# Side-chain edits in a nanobody against a Tuber protein

The target was the NACHT-NTPase and P-loop NTPases N-terminal domain-containing protein from Tuber.

Target sequence, possibly a single domain: MPKQKPSSAKALYRAAASARFLAEDVRAALLICPQLPHVDEIIRGVDEIGGVLDGVLGGLRDGSEKEGLEREVVERCRRTLDAVVGVVDLFLEEEVEGY

Starting nanobody, numbered sequentially rather than by an antibody scheme: EVQLVESGGGLVQTGDSLRLSCAASGSNLSRNIMAWFRQAPGKQRELVARVLSTGNTKYADFAKVRFTISRDTAKQTVYLQMSSLRPEDTAVYYCAVIRRYRPYWGQGTQVTVSS

A model of the two together, with the target as the first chain:
């Protein structure tokens, strides 16, 4: 069993923090583009992901959760945020391009 | 590369007016959506107002009466005119531009409203 915190725990913390910042950026983009269908539901989902990531970051700081479970959670959050980015990108391309 | 520089913040009294400016450089942004956001300590960054390339505007509820967003395309500058300021308006105000799916931010300008 490790007697000191491994570098993988630091990498996981950085990944969770990166995803948390992405959630803020995606939220801002969604607020700017009110014509996106179901935008309020999407914003609520992004806010929920932010809350989950805040919990993960807190748990990593105090060591209360197992790294494996937290890694899976962070990966799922990131994939969901990336999917939202894809939707926003398609819609903003139409709006910004003068449609 | 887009760069945004906010200015015009400061310490003011309740009831004062203040005009924030955001100068954009690096590329022509006349076809981009531009916006103002704000963030108070311990709070989530929130939309204040945004203006589409068409000139269409949207305001948060707290801003609808008291704030006006505008842009000067020739100067690549967006403004936020704030009136009847209240202590609750105390925050760092950020200019944003959306390029594709991604917001680009300025460094922010502090607005502090004392009673």
């Amino acid at each position: 069993m490790p007697k000191q915190k491994p570098s993988s725990a630091k990498a996981l913390y950085r990944a969770a923090a990166s995803a948390r910042f992405l959630a803020e950026d995606v939220r801002a983009a969604l607020l700017i583009c009110p014509q996106l269908p179901h935008v309020d539901e999407i914003i609520r989902g992004v806010d929920e992901i932010g809350g989950v990531l805040d919990g993960v970051l807190g748990g990593l700081r105090d060591g209360s959760e197992k790294e494996g479970l937290e890694r899976e959670v962070v990966e799922r959050c990131r994939r969901t945020l990336d999917a939202v980015v894809g939707v926003v990108d398609l819609f903003l391309e139409e709006e910004v391009e003068g449609y | 590369e887009v760069q945004l520089v906010e200015s015009g913040g400061g310490l003011v009294q309740t009831g004062d007016s203040l005009r924030l400016s955001c100068a954009a450089s690096g590329s022509n942004l006349s076809r981009n959506i531009m916006a103002w956001f704000r963030q108070a300590p311990g709070k989530q960054r929130e939309l204040v107002a945004r203006v589409l390339s068409t000139g269409n505007t949207k305001y948060a509820d707290f801003a609808k009466v008291r704030f006006t967003i505008s842009r000067d395309t020739a100067k690549q500058t967006v403004y936020l005119q704030m009136s009847s300021l209240r202590p609750e308006d105390t925050a760092v105000y950020y200019c944003a531009v959306i390029r594709r799916y991604r917001p680009y931010w300025g460094q922010g300008t502090q607005v502090t409203v004392s009673s």

Every structure and binding outcome described here came from computation, not experiment.

1. The edit p.Ile98Leu, in the binder's CDR3 loop, was superior to the starting design by the score and became the current lead. Both isomers lay against target Ala29, Ile32 and Leu92, so no new partner explained the gain. Moving the branch one carbon away from the backbone may have eased the fit into this hydrophobic patch.

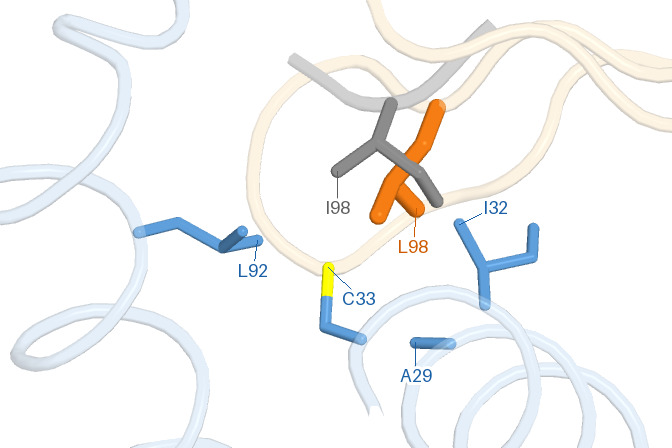
The edit p.Ile98Leu, with the old side chain in gray, the new one in orange, and target Ala29, Ile32, Cys33 and Leu92 in blue. These views use one predicted model apiece and draw its polar contacts as dashes; the description keeps to bonds found in a majority of the models.

2. In CDR2, p.Arg50Gln was predicted to be harmful and was dropped. Arginine had hydrogen-bonded to the backbone of target Ile32 while resting against Ile32 and Pro34, where a helix gives way to a loop. The candidate could not be placed reliably, but the shorter glutamine plausibly lacked the reach for that bond.

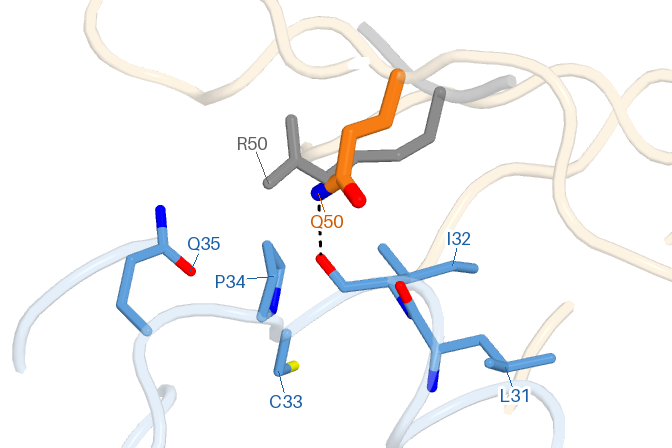
The edit p.Arg50Gln beside target Leu31, Ile32, Cys33, Pro34 and Gln35.

3. With p.Leu98Met, the score was about level, and the current lead kept leucine. Methionine retained target Ala29 and Ile32 but lost Leu92. Elsewhere, binder Lys58 traded contact with target Pro34 for a hydrogen bond to the backbone of target Leu31. The hydrophobic patch apparently tolerated a flexible, unbranched side chain.

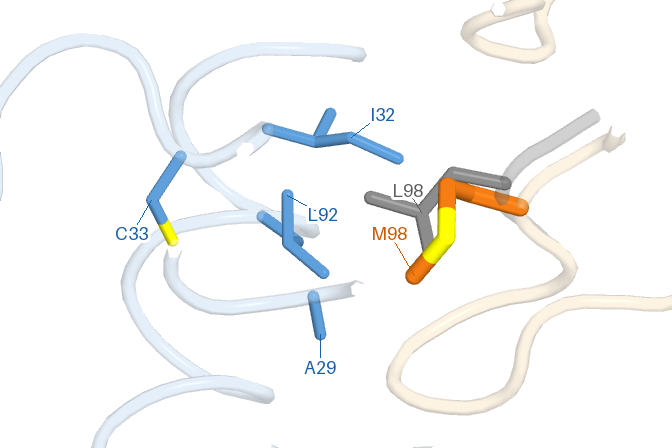
The edit p.Leu98Met among target Ala29, Ile32, Cys33 and Leu92.

4. The p.Arg50Ala candidate was inferior to the current lead by the score. Alanine only grazed target Ile32, giving up both the backbone hydrogen bond and the contact with target Pro34. Taken with the glutamine result, this suggested that the position benefited from a long side chain ending in a hydrogen-bond donor.

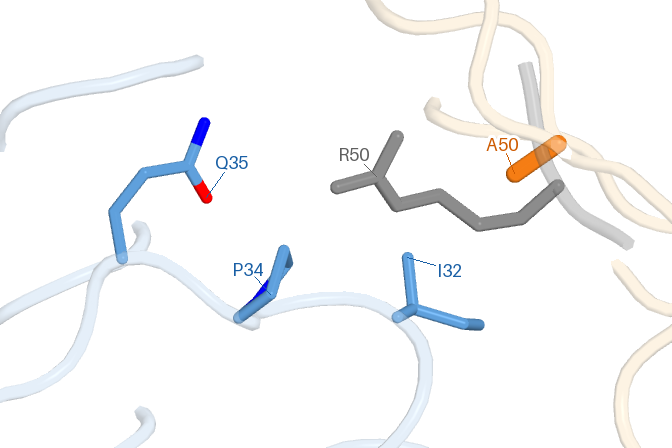
The edit p.Arg50Ala near target Ile32, Pro34 and Gln35.

5. The CDR3 edit p.Pro103Arg was predicted to be very harmful. Proline had sat against target Asp25, and although arginine could in principle pair with that carboxylate, no dependable binding arrangement emerged. Loss of the ring's restraint on the loop, or the added bulk, may have been responsible.

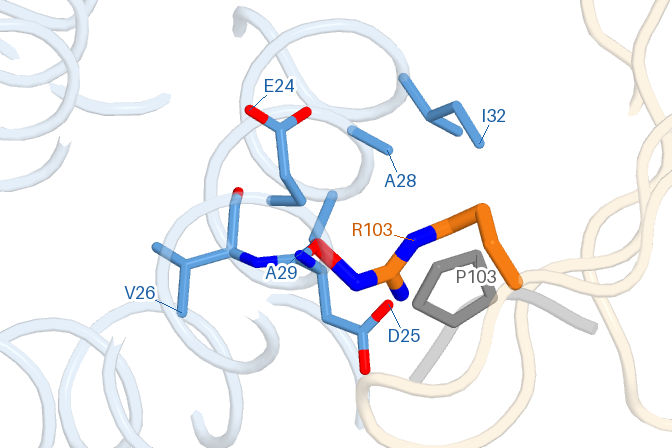
The edit p.Pro103Arg with target residues including Glu24, Asp25, Ala28 and Ala29.

6. In CDR1, p.Ala35Val was far inferior by the score. The alanine methyl group had met target Ile32, whereas the valine candidate's placement was uncertain. Because several binder side chains converged on Ile32, there was probably little room for two more carbons, however suitable their hydrophobic character.

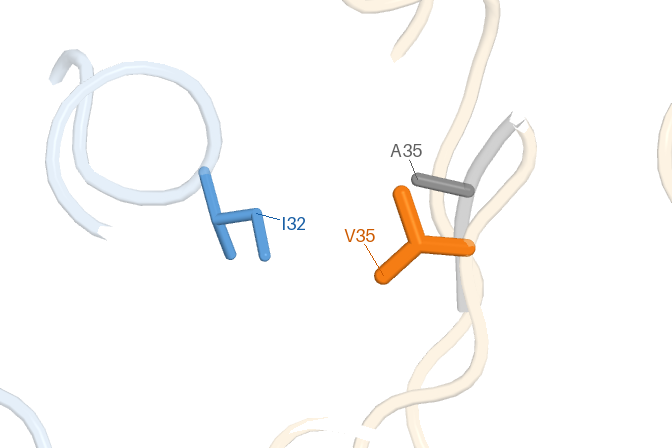
The edit p.Ala35Val next to target Ile32.

7. Another CDR1 edit, p.Arg31Lys, was predicted to be helpful and joined Leu98 in the current lead. Arginine and lysine each merely brushed target Val96, and the positive charge was conserved. The contacts did not explain the improvement.

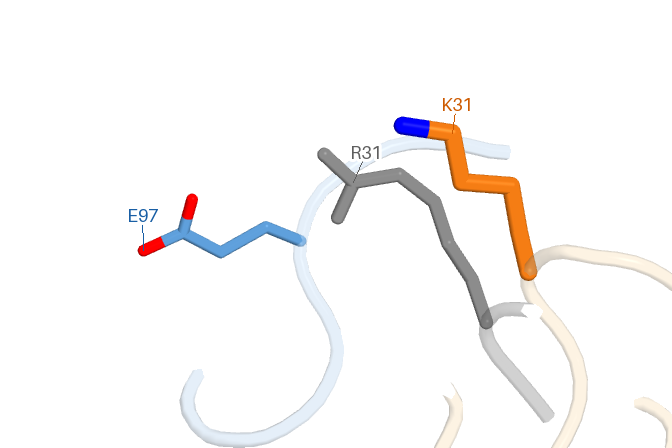
The edit p.Arg31Lys with target Glu97.

8. Reversing a CDR2 charge with p.Lys58Asp gave a candidate that was inferior by the score. Lysine had donated a hydrogen bond to the backbone of target Leu31, while aspartate, shorter and normally unable to donate, found no lasting partner. The binder shifted, and its Arg102 gained a salt bridge to target Asp25, which was apparently insufficient compensation.

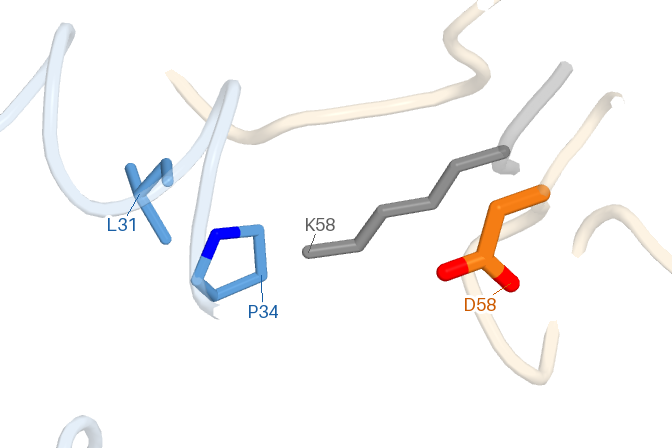
The edit p.Lys58Asp beside target Leu31 and Pro34.

9. The edit p.Asn32Asp, in CDR1, was predicted to be harmless but was not adopted. Neither residue engaged the target consistently, which probably made the added charge easy to accommodate. Binder Ile33 lost its contact with target Ile32 at no evident cost.

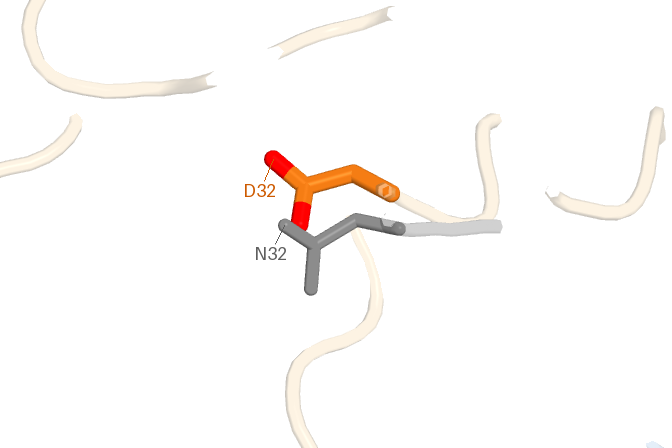
The edit p.Asn32Asp, with no target residue near enough to draw.

10. In CDR3, p.Tyr101Leu scored about the same as the current lead, which stood. Tyrosine had covered target Leu22, Val85, Val88 and Asp89, and its backbone had hydrogen-bonded to Asp89. Leucine kept the two valines and exchanged the other partners for target Ala29 and Leu92. Meanwhile, binder Trp105 gained a hydrogen bond to target Asp25, and binder Leu98 lost target Leu92. These trades seemed to balance, suggesting that the aromatic ring was dispensable.

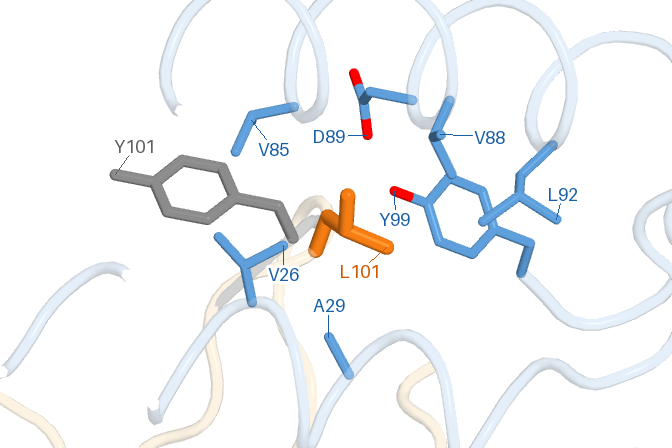
The edit p.Tyr101Leu with target residues including Ala29, Val85, Val88, Asp89 and Leu92.

11. The p.Pro103Ser candidate was far inferior by the score. Proline's contact with target Asp25 gave way to a model too uncertain to interpret. Since serine is small, bulk could not explain both this result and that of arginine, and loss of proline's backbone constraint became the likelier cause.

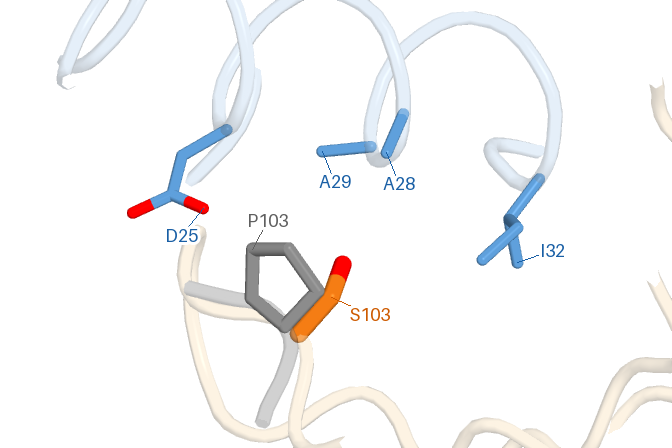
The edit p.Pro103Ser near target Asp25, Ala28, Ala29 and Ile32.

12. At the same position, p.Pro103Lys was predicted to be strongly harmful. A positive side chain again replaced the ring beside target Asp25, and again the complex had no trustworthy geometry. Complementary charge seemed a poor substitute for proline's shape.

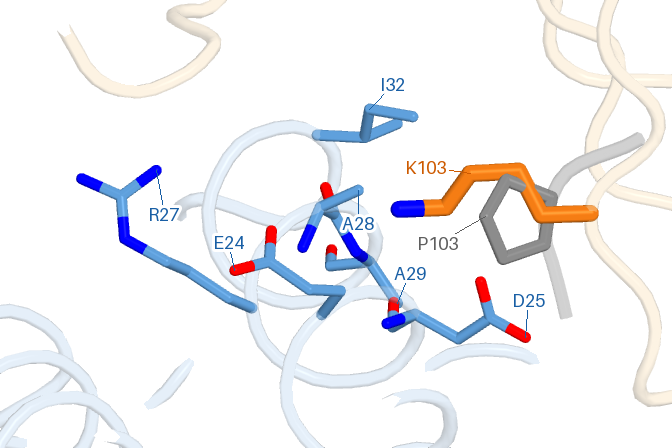
The p.Pro103Lys candidate laid onto the current lead's pose, with target residues including Glu24, Asp25, Arg27 and Ala28.

13. The reversion p.Leu98Ile was inferior by the score, so leucine stayed. Isoleucine still met target Ile32 and Leu92 but this time missed Ala29. With methionine tolerated and isoleucine twice ranked below leucine, branching next to the backbone looked like the unfavorable feature.

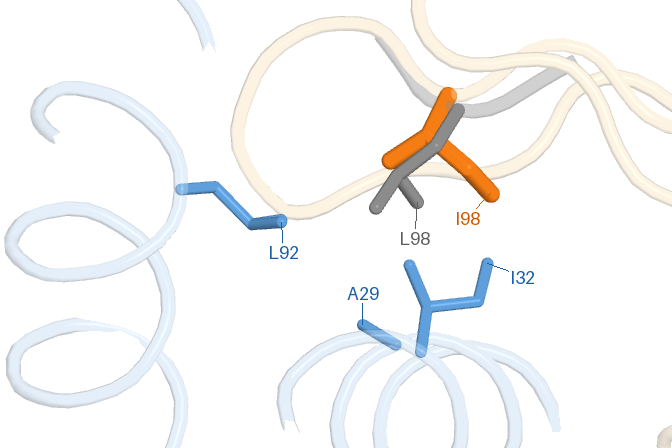
The edit p.Leu98Ile among target Ala29, Ile32 and Leu92.

14. Removing a side chain with p.Tyr101Gly was predicted to be very helpful, and the edit entered the current lead alongside Lys31 and Leu98. Tyrosine's packing and backbone hydrogen bond were replaced by glancing contacts with target Ala29, Val85, Val88, Asp89 and Leu92. Changes spread across the interface: binder Ile33 reached target Pro34, binder Arg102 reached target Leu22, and binder Gln44 switched a hydrogen bond from target Asp47 to Glu24. The backbone bond from binder Arg45 to target Arg27 was lost, as was the salt bridge from binder Arg100 to target Asp89. Glycine's small size or conformational freedom may have let the rest of the binder settle more favorably.

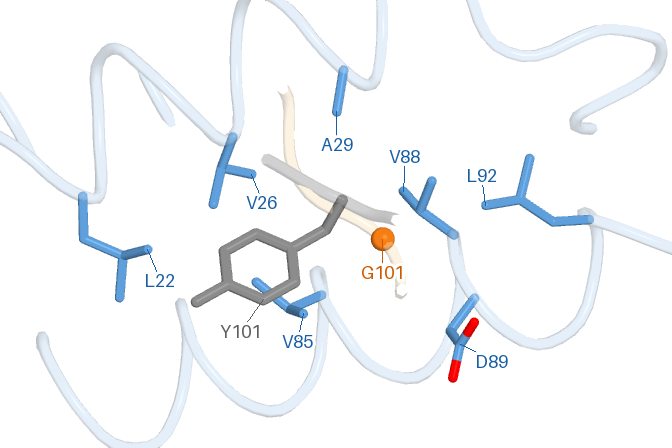
The edit p.Tyr101Gly with target residues including Leu22, Ala29, Val85, Val88, Asp89 and Leu92.

15. Against this current lead, p.Gly101Val was far inferior by the score. Valine made fuller contact with target Val85, Val88 and Asp89, but the binder moved. Its Ile33 left target Pro34, its Gln44 lost the bond to target Glu24, and its Arg102 left target Val85. As with tyrosine and leucine, local packing here seemed to come at the expense of the overall fit.

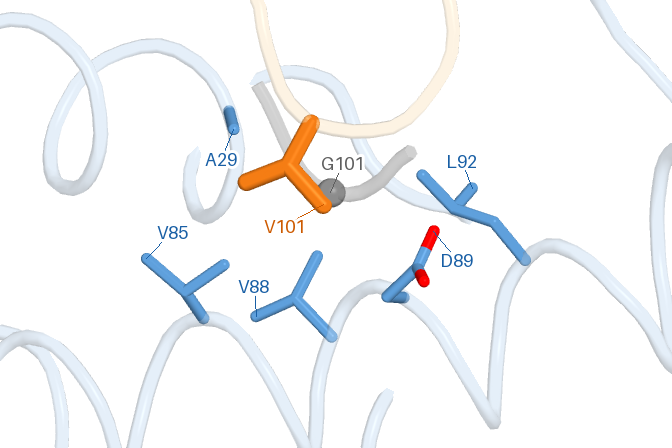
The edit p.Gly101Val beside target Ala29, Val85, Val88, Asp89 and Leu92.

16. The neighboring edit p.Arg100Asn was predicted to be harmless and left the current lead in place. Arginine, already without its salt bridge, had only skimmed target Val85, Asp89 and Leu92, and asparagine skimmed the first two. Neither length nor charge appeared to matter much in this setting.

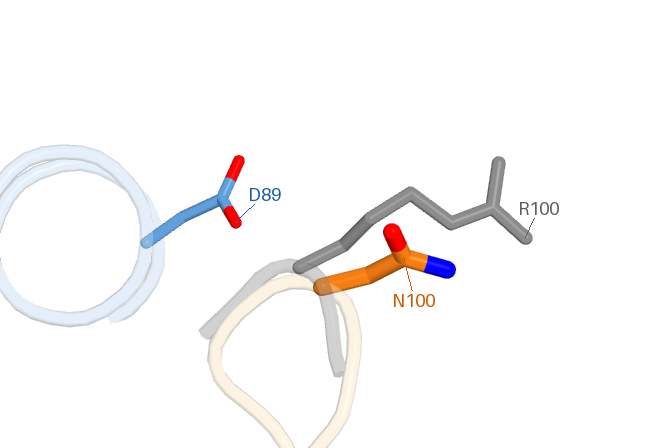
The edit p.Arg100Asn next to target Asp89.

17. Restoring the original residue through p.Lys31Arg left the score essentially unchanged, and lysine was retained. Lysine now had no persistent target contact, while arginine lightly touched target Val96. The earlier advantage of lysine may therefore have depended on the surrounding design or reflected variation between predictions.

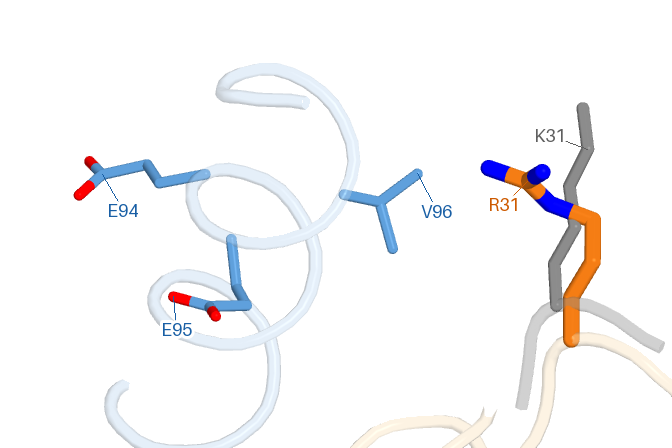
The edit p.Lys31Arg near target Glu94, Glu95 and Val96.

18. In CDR1, p.Asn28Asp was neutral by the score and was not carried forward. Neither the amide nor the carboxylate held a contact with the target. As at binder position 32, an extra negative charge outside the contact surface seemed to matter little.

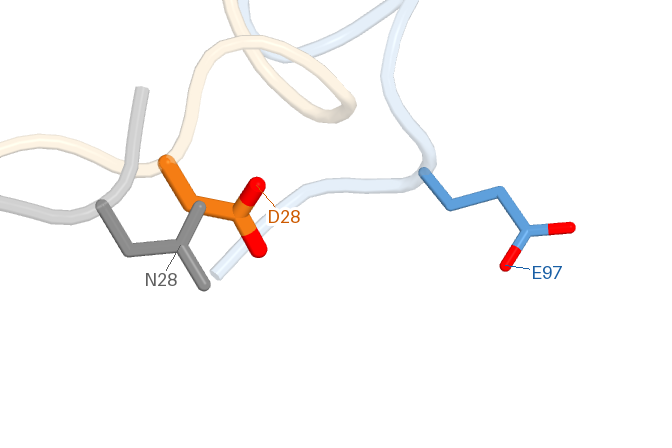
The edit p.Asn28Asp with target Glu97.

19. Repeated with Gly101 present, p.Pro103Arg was again predicted to be very harmful and was discarded. Proline had still rested on target Asp25, and the arginine candidate could not be positioned with confidence. The nearby glycine had apparently not relieved the loop's dependence on proline.

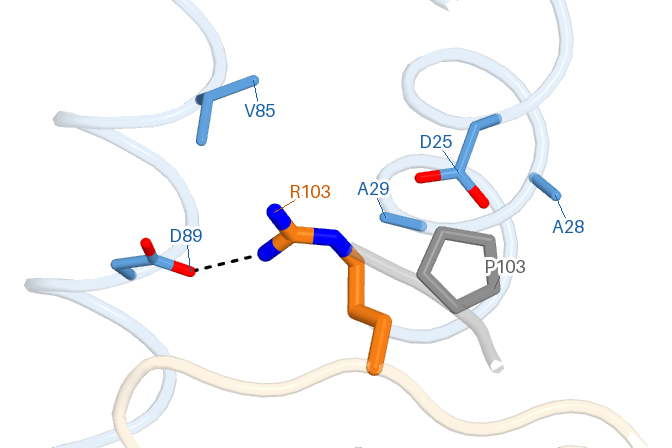
The edit p.Pro103Arg with target Asp25, Ala28, Ala29, Val85 and Asp89.

The best design overall was candidate 14, p.Arg31Lys + p.Ile98Leu + p.Tyr101Gly. It was far superior to the start by the score, and its interface was modelled with confidence.

Final sequence: EVQLVESGGGLVQTGDSLRLSCAASGSNLSKNIMAWFRQAPGKQRELVARVLSTGNTKYADFAKVRFTISRDTAKQTVYLQMSSLRPEDTAVYYCAVLRRGRPYWGQGTQVTVSS

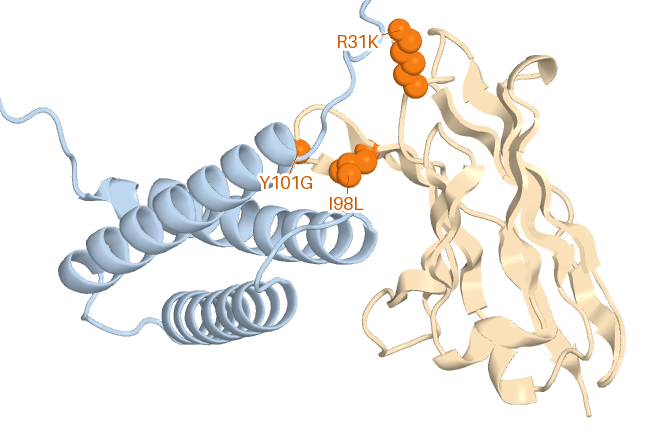
The final complex, with the target in pale blue, the binder in pale orange, and the side chains that differ from the start as orange spheres.

The predictions favored a close hydrophobic fit around target Ile32 and its helical neighbors Ala28, Ala29 and Leu31, supplied by binder Ala35, Phe37, Leu47, Leu98 and Trp105. Small alanine suited position 35, and leucine or methionine suited position 98. Binder Ile33 and Leu52 covered target Pro34, while the long donors Arg50 and Lys58 bonded to the target backbone at Ile32 and Leu31. Further polar contacts, not tested by direct edits, linked binder Gln44 to target Glu24 and Arg27, and binder Arg102 and Trp105 to target Asp25.

In CDR3, the predictions favored glycine at 101 and proline at 103, apparently freedom at one point and restraint at another. Binder positions 28, 32 and 100 tolerated the edits tried, and the preference for lysine at 31 was inconsistent. The changes to avoid, by these predictions, were replacing Pro103, enlarging Ala35 or Gly101, branching next to the backbone at 98, and exchanging the long basic residues at 50 and 58 for shorter ones.